The target was a bacterial PIN domain-containing protein.

Target sequence: MDLLLDTHLVVWAMGSPQRLPPGLAEMLEDPRHTPVFSVASLWELVIKQGPGRPDFNVQPAVLRRALLEGNWQELAIEARHALAVAQLPPLHRDPFDRLLLAQATVDGLLLITADSQLAAYPGPVRFMAAAAT

Starting minibinder sequence: DENVRVAIYYKEDGSEEKAIKFRHKGKRYFLVVHRDGKTGEISAALFLIPGRSFRPVNKEDVKRIKDSVKSEEVKENLEFVLQ

In silico complex, binder last:
């Protein structure tokens, strides 16, 4: 099954795996699953980097190379993804998260998120709460 | 044996990425060095490879690994992580 991870989960998987939701690390190691990251997440990291964001200390180019070497599938942004965002109800305002859900819907992926507001959307989304420590 | 493998990726924007896989004391590592094609800025990180997930290696451990690896290629490129 192809698992599209939200941006924080991608960063945690490659930088702070102890922060991953319980059970997610095991799912990522299961060869029946294919971990997927979106170019939208790389773009989000580029835009949101700045002083005081310790979760994003790794440069996006370095992160991308590590993801590819870890056999993650890279998902490009296509017109059908961008246009599908218009079909989402206005429950969540973050444009990157909305695009991720649209990509999962159009391409038949399961979006994994630690954001309960994003998980409130109808669609192929699974909430997994972040580890407390 | 360190079983050092090096790949170099050249990007259309002039950036270069060096990807180095090696073994050290029974563990597998992935070292990436990225040189920005416009500014020449270097970004680097060392990851431990326990499976399909990579784990960043903190600078204290990077220094310890650099001081004990035999490969000069690995040692020289680990210095970029410490900068």
């Amino acid at each position: 099954m192809d698992l599209l991870l939200d941006t924080h989960l991608v960063v945690w998987a490659m930088g702070s795996p102890q922060r991953l939701p319980p059970g997610l690390a095991e799912m990522l190691e299961d060869p029946r699953h294919t971990p997927v990251f979106s170019v939208a997440s790389l773009w989000e990291l580029v835009i949101k980097q700045g002083p005081g964001r310790p979760d994003f200390n790794v440069q996006p180019a370095v992160l991308r190379r590590a993801l590819l070497e870890g056999n993650w599938q890279e998902l490009a942004i296509e017109a059908r993804h961008a246009l599908a965002v218009a079909q989402l109800p206005p429950l969540h305002r973050d444009p990157f998260d909305r695009l991720l859900l649209a990509q999962a819907t159009v391409d038949g992926l399961l979006l994994i998120t630690a954001d309960s507001q994003l998980a409130a959307y109808p669609g192929p989304v699974r909430f997994m709460a972040a580890a407390a420590t | 044996d360190e079983n050092v493998r090096v790949a170099i990726y050249y990007k259309e924007d002039g950036s270069e990425e060096k990807a180095i896989k090696f073994r050290h004391k029974g563990k597998r590592y992935f070292l990436v060095v990225h040189r920005d094609g416009k500014t020449g800025e270097i970004s680097a990180a060392l990851f431990l490879i326990p499976g399909r997930s990579f784990r960043p290696v903190n600078k204290e451990d990077v220094k310890r690994i650099k001081d004990s690896v035999k490969s000069e290629e690995v040692k020289e490129n680990l210095e970029f992580v410490l900068q």

All structures and binding effects described here were computed, not measured.

The first step swapped binder Glu17 to Tyr and Ala44 to Trp, and predicted affinity fell sharply. Glu17 had formed a salt bridge with target Arg65, while Ala44 had only grazed target Val62. The variant could not be placed reliably, so either the lost charge or the added bulk may have been responsible. The starting design remained the parent.

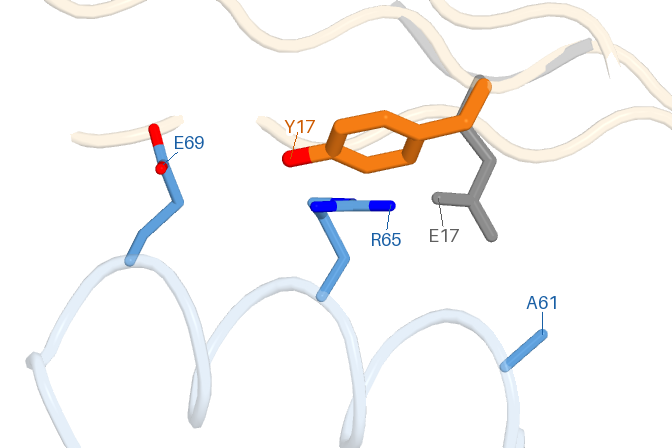
Glu17 to Tyr, overlaid on the parent's pose near target Ala61, Arg65 and Glu69, with the old side chain gray, the new one orange and target residues blue. Each close-up shows one of several predicted models, with close polar atoms joined by dashes; the description keeps to bonds found in a majority of the models.

Consider His34 to Glu with Arg55 to Lys, which greatly worsened modelled binding. Binder His34 had rested against target Ala61, and Arg55 had brushed target Pro17. No dependable complex emerged, and the pair was dropped. A carboxylate beside a nonpolar patch was one plausible cost.

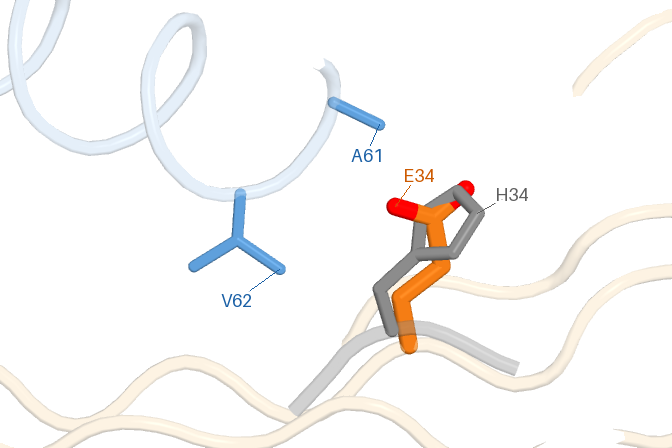
His34 to Glu beside target Ala61 and Val62.

According to the model, Ala44 to Leu with Ser53 to Tyr likely diminished binding. Binder Ser53 had hydrogen-bonded to target Glu29 through both backbone and side chain, and Ala44 had lain near target Val62. Both swaps added bulk, but the uncertain pose left the cause unresolved. Neither was kept.

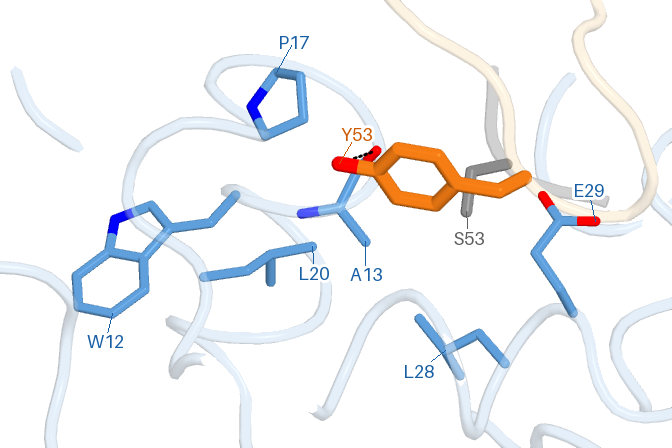
Ser53 to Tyr among target Trp12, Ala13, Pro17, Leu20, Leu28 and Glu29.

Within the binder's contact loop, Arg52 to Glu with Ser53 to Leu strongly disfavored predicted binding. Arg52 had lain against target Glu29 and Pro35 and hydrogen-bonded to the backbone of target Asp30 and His33. Glutamate cannot donate such bonds and might have been repelled by Glu29, although no trustworthy pose was available to show this. The parent stood.

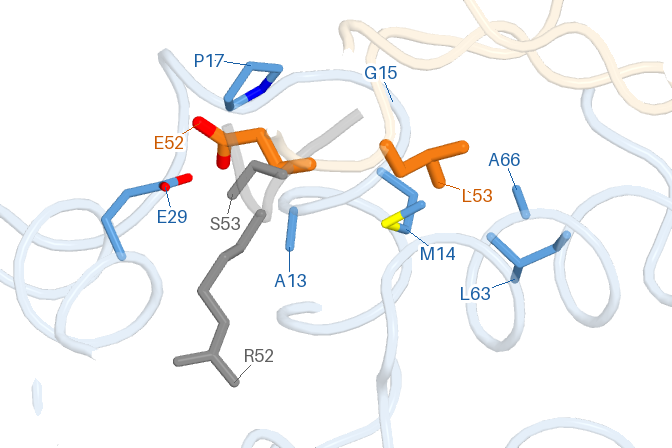
Arg52 to Glu and Ser53 to Leu, overlaid on the parent's pose, with target residues including Ala13, Met14, Pro17 and Glu29.

The prediction for Phe30 to Leu placed it far above the parent, which it replaced. On the binder's third strand, Phe30 had touched target Arg65, Ala66 and Glu69; leucine kept the latter two. Binder Ala19 now reached Arg65 and Glu69, and binder Lys21 bonded to the Glu69 backbone, although Ser53 lost its bonds to target Glu29. The smaller hydrophobic side chain may have let the sheet settle closer to the target helix.

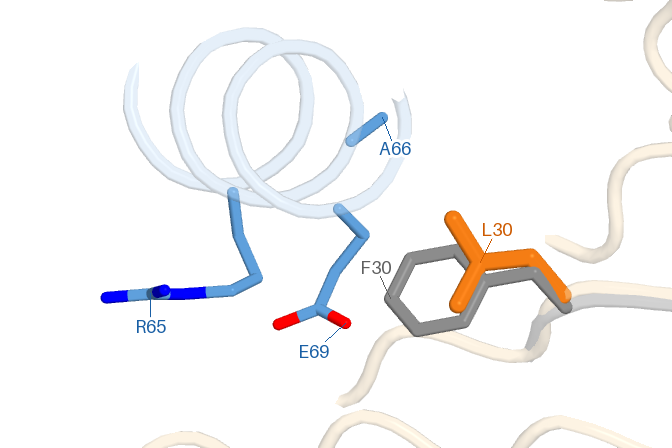
Phe30 to Leu beside target Arg65, Ala66 and Glu69.

Made alone on this parent, Glu17 to Tyr lowered predicted affinity steeply and was discarded. The swap removed the binder's salt bridge to target Arg65 and left no reliable pose. With no second swap involved, it suggested that an aromatic ring could not substitute for negative charge here.

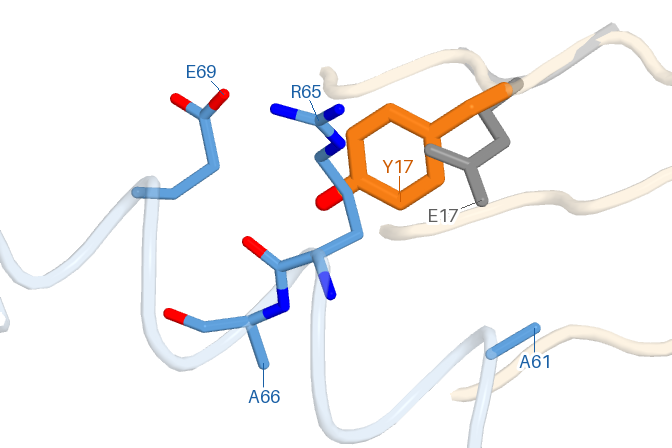
Glu17 to Tyr, overlaid on the parent's pose near target Ala61, Arg65, Ala66 and Glu69.

Next came Lys11 to Leu with Glu17 to Asp, which improved modelled binding. Binder Lys11 had held a positive charge near target Arg64, whereas leucine merely skimmed target Arg65. Asp17 preserved the salt bridge to Arg65 and also packed against it. Relief of repulsion was a reasonable explanation, though the swaps were not separated. Both were carried forward.

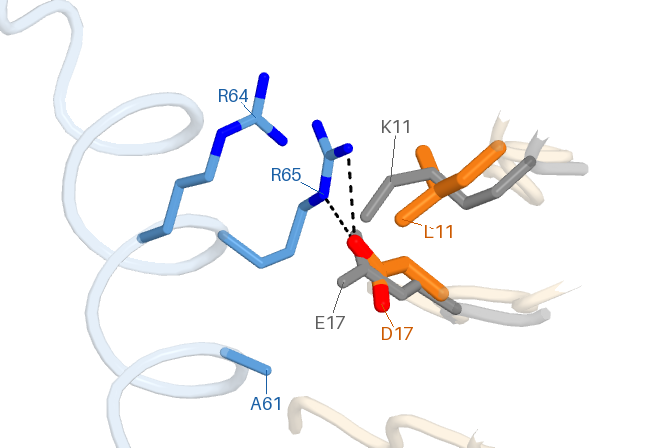
Glu17 to Asp and Lys11 to Leu near target Ala61, Arg64 and Arg65.

By the model's account, Ala19 to His with Lys21 to His likely weakened binding severely. Both binder residues, on the second strand, had contacted target Glu69, Lys21 through a salt bridge. Mostly neutral histidine would replace that charge poorly and might crowd position 19. The variant had no convincing pose and was set aside.

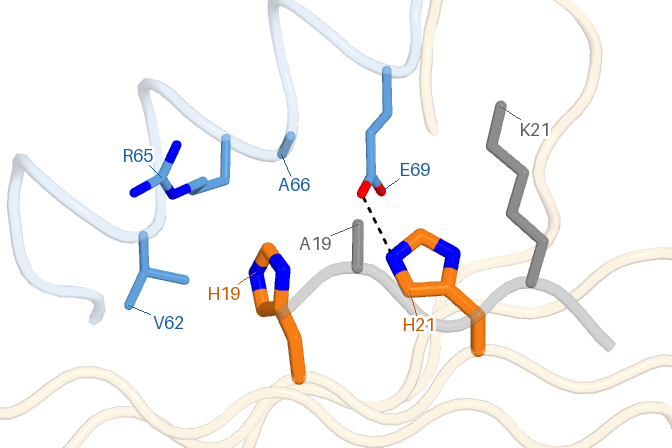
Lys21 to His and Ala19 to His near target Val62, Arg65, Ala66 and Glu69.

His34 to Val, on the binder's third strand, had a roughly neutral influence on predicted binding. Valine retained the contact with target Ala61 and added target Val62, suggesting that this nonpolar patch did not require the histidine ring. The extra contact brought no clear benefit, and His34 stayed.

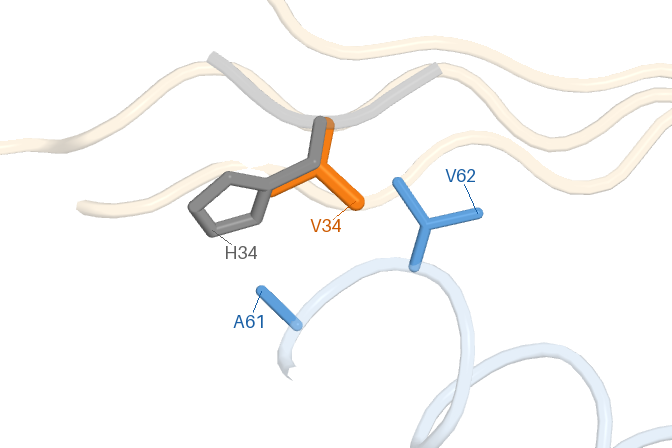
His34 to Val beside target Ala61 and Val62.

The calculation put Ser43 to Thr with Ala44 to Gln far below the parent. Binder Gln44 reached target Val58 and Gln59 and bonded to the Gln59 backbone, while Thr43 nearly lost serine's contact with Gln59. Elsewhere, the salt bridge from binder Asp17 to target Arg65 disappeared, as did the packing of binder Phe47 against target Val62. The local gains seemed to have shifted the sheet at a greater cost, and neither swap was kept.

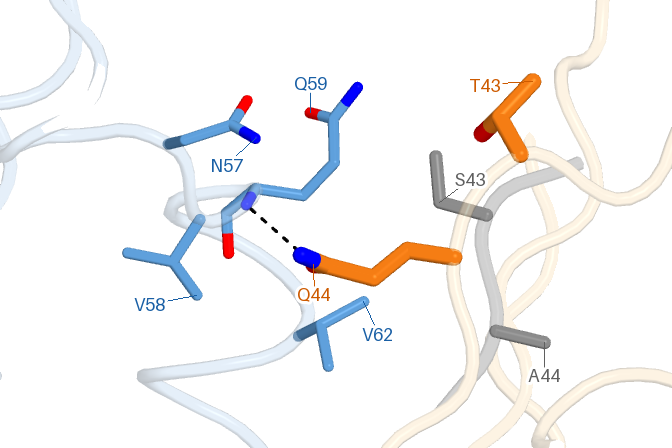
Ala44 to Gln and Ser43 to Thr near target Asn57, Val58, Gln59 and Val62.

Swapping Leu30 to Arg and Ala45 to Leu cut predicted affinity heavily. Binder Leu30 had nestled against target Ala66 and Glu69, and Ala45 had just reached target Val62. Burying a long, charged side chain or crowding the sheet could each explain the loss, but no reliable structure distinguished them. The parent was retained.

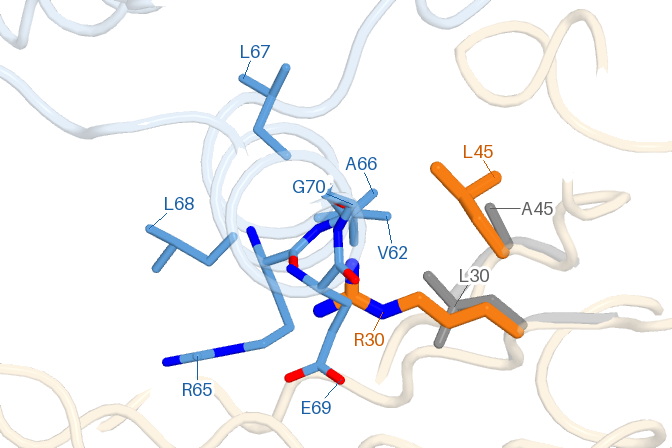
Leu30 to Arg and Ala45 to Leu, overlaid on the parent's pose, with target residues including Val62, Arg65, Ala66 and Glu69.

Consider Arg52 to Gln, which left modelled binding about the same. Arginine's side-chain bonds to the backbone of target Leu28 and His33 gave way to packing against Leu28 and Glu29. The binder's own backbone bonds to target Glu29 and Trp72 survived, perhaps explaining the tolerance. Arg52 remained in the parent.

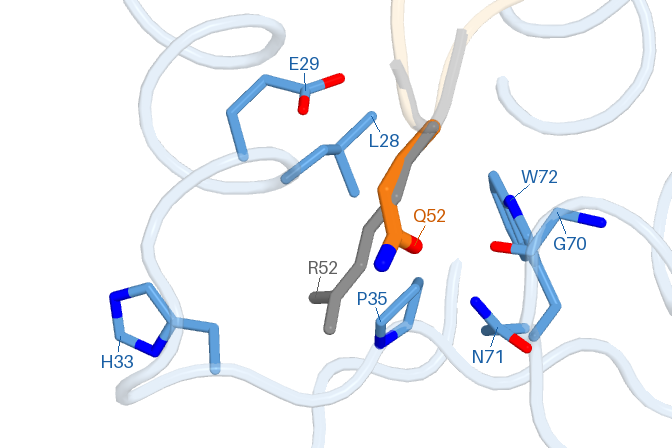
Arg52 to Gln among target Leu28, Glu29, His33, Pro35 and Trp72.

From what the model indicated, Pro56 to Leu likely enhanced binding. Proline, on the binder's fifth strand, had simply rested on target Gly15. Leucine kept that contact, reached target Val58 and formed a backbone-to-backbone hydrogen bond with Gly15, as did binder Phe54. Proline lacks an amide hydrogen, so the swap plausibly freed the strand to pair with the target backbone. This variant became the parent.

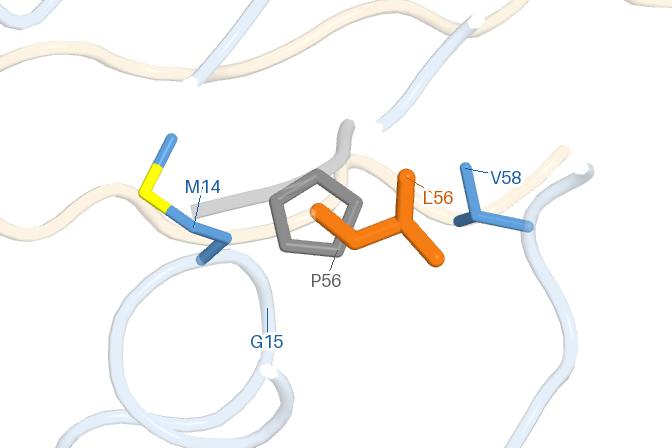
Pro56 to Leu near target Met14, Gly15 and Val58.

On the binding face, Asp17 to Glu with Ser53 to Ile made little difference to predicted binding. Either acid bridged to target Arg65. Where binder Ser53 had packed only against target Ala13, isoleucine also spread over target Pro17, Leu20, Ala25, Leu28 and Glu29, while binder Val32 lost target Ala66. The contacts did not explain the lack of gain, and the pair was not adopted.

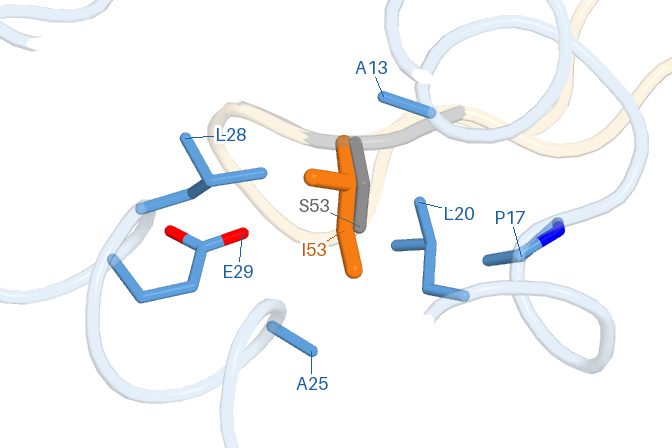
Ser53 to Ile among target Ala13, Pro17, Leu20, Ala25, Leu28 and Glu29.

Modelling ranked Pro50 to Leu with Ser53 to Ile above the parent, and both swaps were kept. Binder Ile53 retained serine's contacts with target Ala13 and Glu29 and added target Leu28. Leu50 only brushed target Pro17 and Glu29, where proline had made no steady contact. Binder Ala45 gained target Val58, and Arg52 bonded to the backbone of target Asp30, although Phe54 lost its bond to target Gly15. Removing proline may have helped the loop seat isoleucine, but neither swap was tested alone.

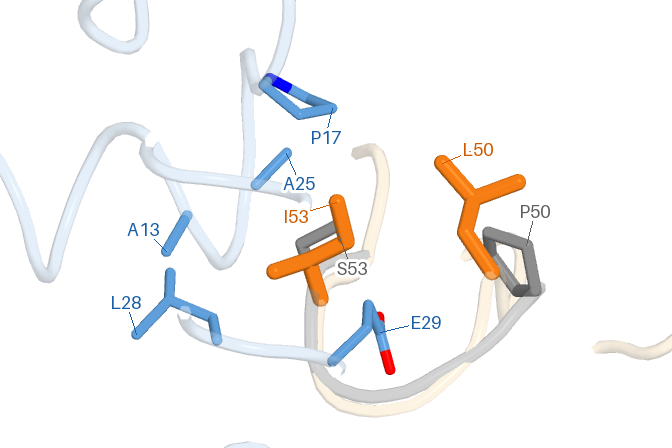
Ser53 to Ile and Pro50 to Leu near target Ala13, Pro17, Ala25, Leu28 and Glu29.

The step combining Ala19 to Glu and Phe54 to Thr kept predicted affinity essentially unchanged. Binder Glu19 gained contact with target Arg65 but brought a like charge close to target Glu69. Thr54 gave up the ring's contacts with target Ala66 and Gly70, yet stayed against target Met14 and bonded to its backbone. Gains and losses may have cancelled, and the parent stood.

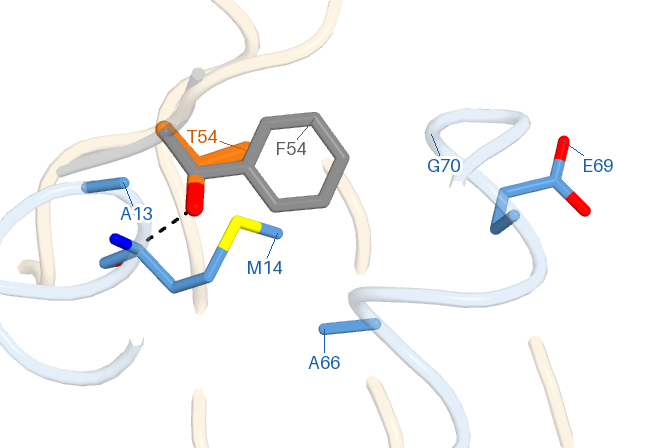
Phe54 to Thr among target Ala13, Met14, Ala66, Glu69 and Gly70.

The best design, predicted to bind far better than the start, carried Lys11 to Leu, Glu17 to Asp, Phe30 to Leu, Pro50 to Leu, Ser53 to Ile and Pro56 to Leu.

Its sequence: DENVRVAIYYLEDGSEDKAIKFRHKGKRYLLVVHRDGKTGEISAALFLILGRIFRLVNKEDVKRIKDSVKSEEVKENLEFVLQ

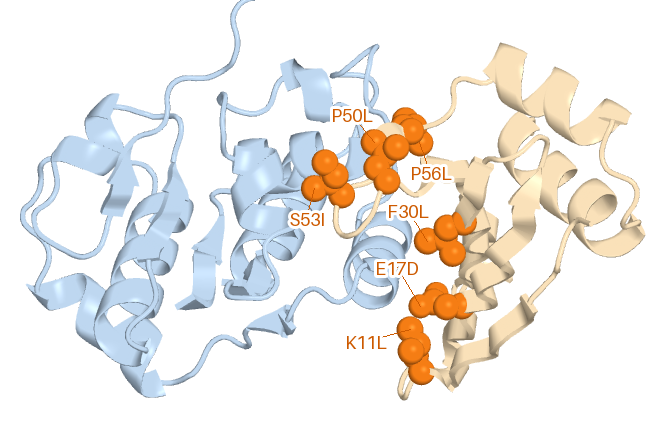
The whole final complex, with the target pale blue, the binder pale orange and side chains that differ from the start as orange spheres.

The predictions favored a binder sheet fitted closely to the target helix bearing Arg65, Ala66 and Glu69. On the binder, this meant Asp or Glu at 17 facing Arg65, Lys at 21 facing Glu69, and leucine in preference to phenylalanine at 30, with Tyr9, Val32 and Phe47 supplying further packing. A second area relied on backbone hydrogen bonds from binder positions 52, 53, 54 and 56 to target Ala13, Gly15, Glu29 and Trp72. Leucine was favored over proline at 56 and, in paired swaps, so were Leu50 with Ile53 and an uncharged residue at 11. Binder positions 34, 52 and 54 tolerated Val, Gln and Thr respectively, the last alongside another swap.

The clearest thing to avoid was losing the acid at binder position 17. The predictions also disfavored every enlargement of Ala44, as well as Arg at 30, Glu at 34 or 52, and histidines at 19 and 21, although all of these came in pairs that left individual blame uncertain.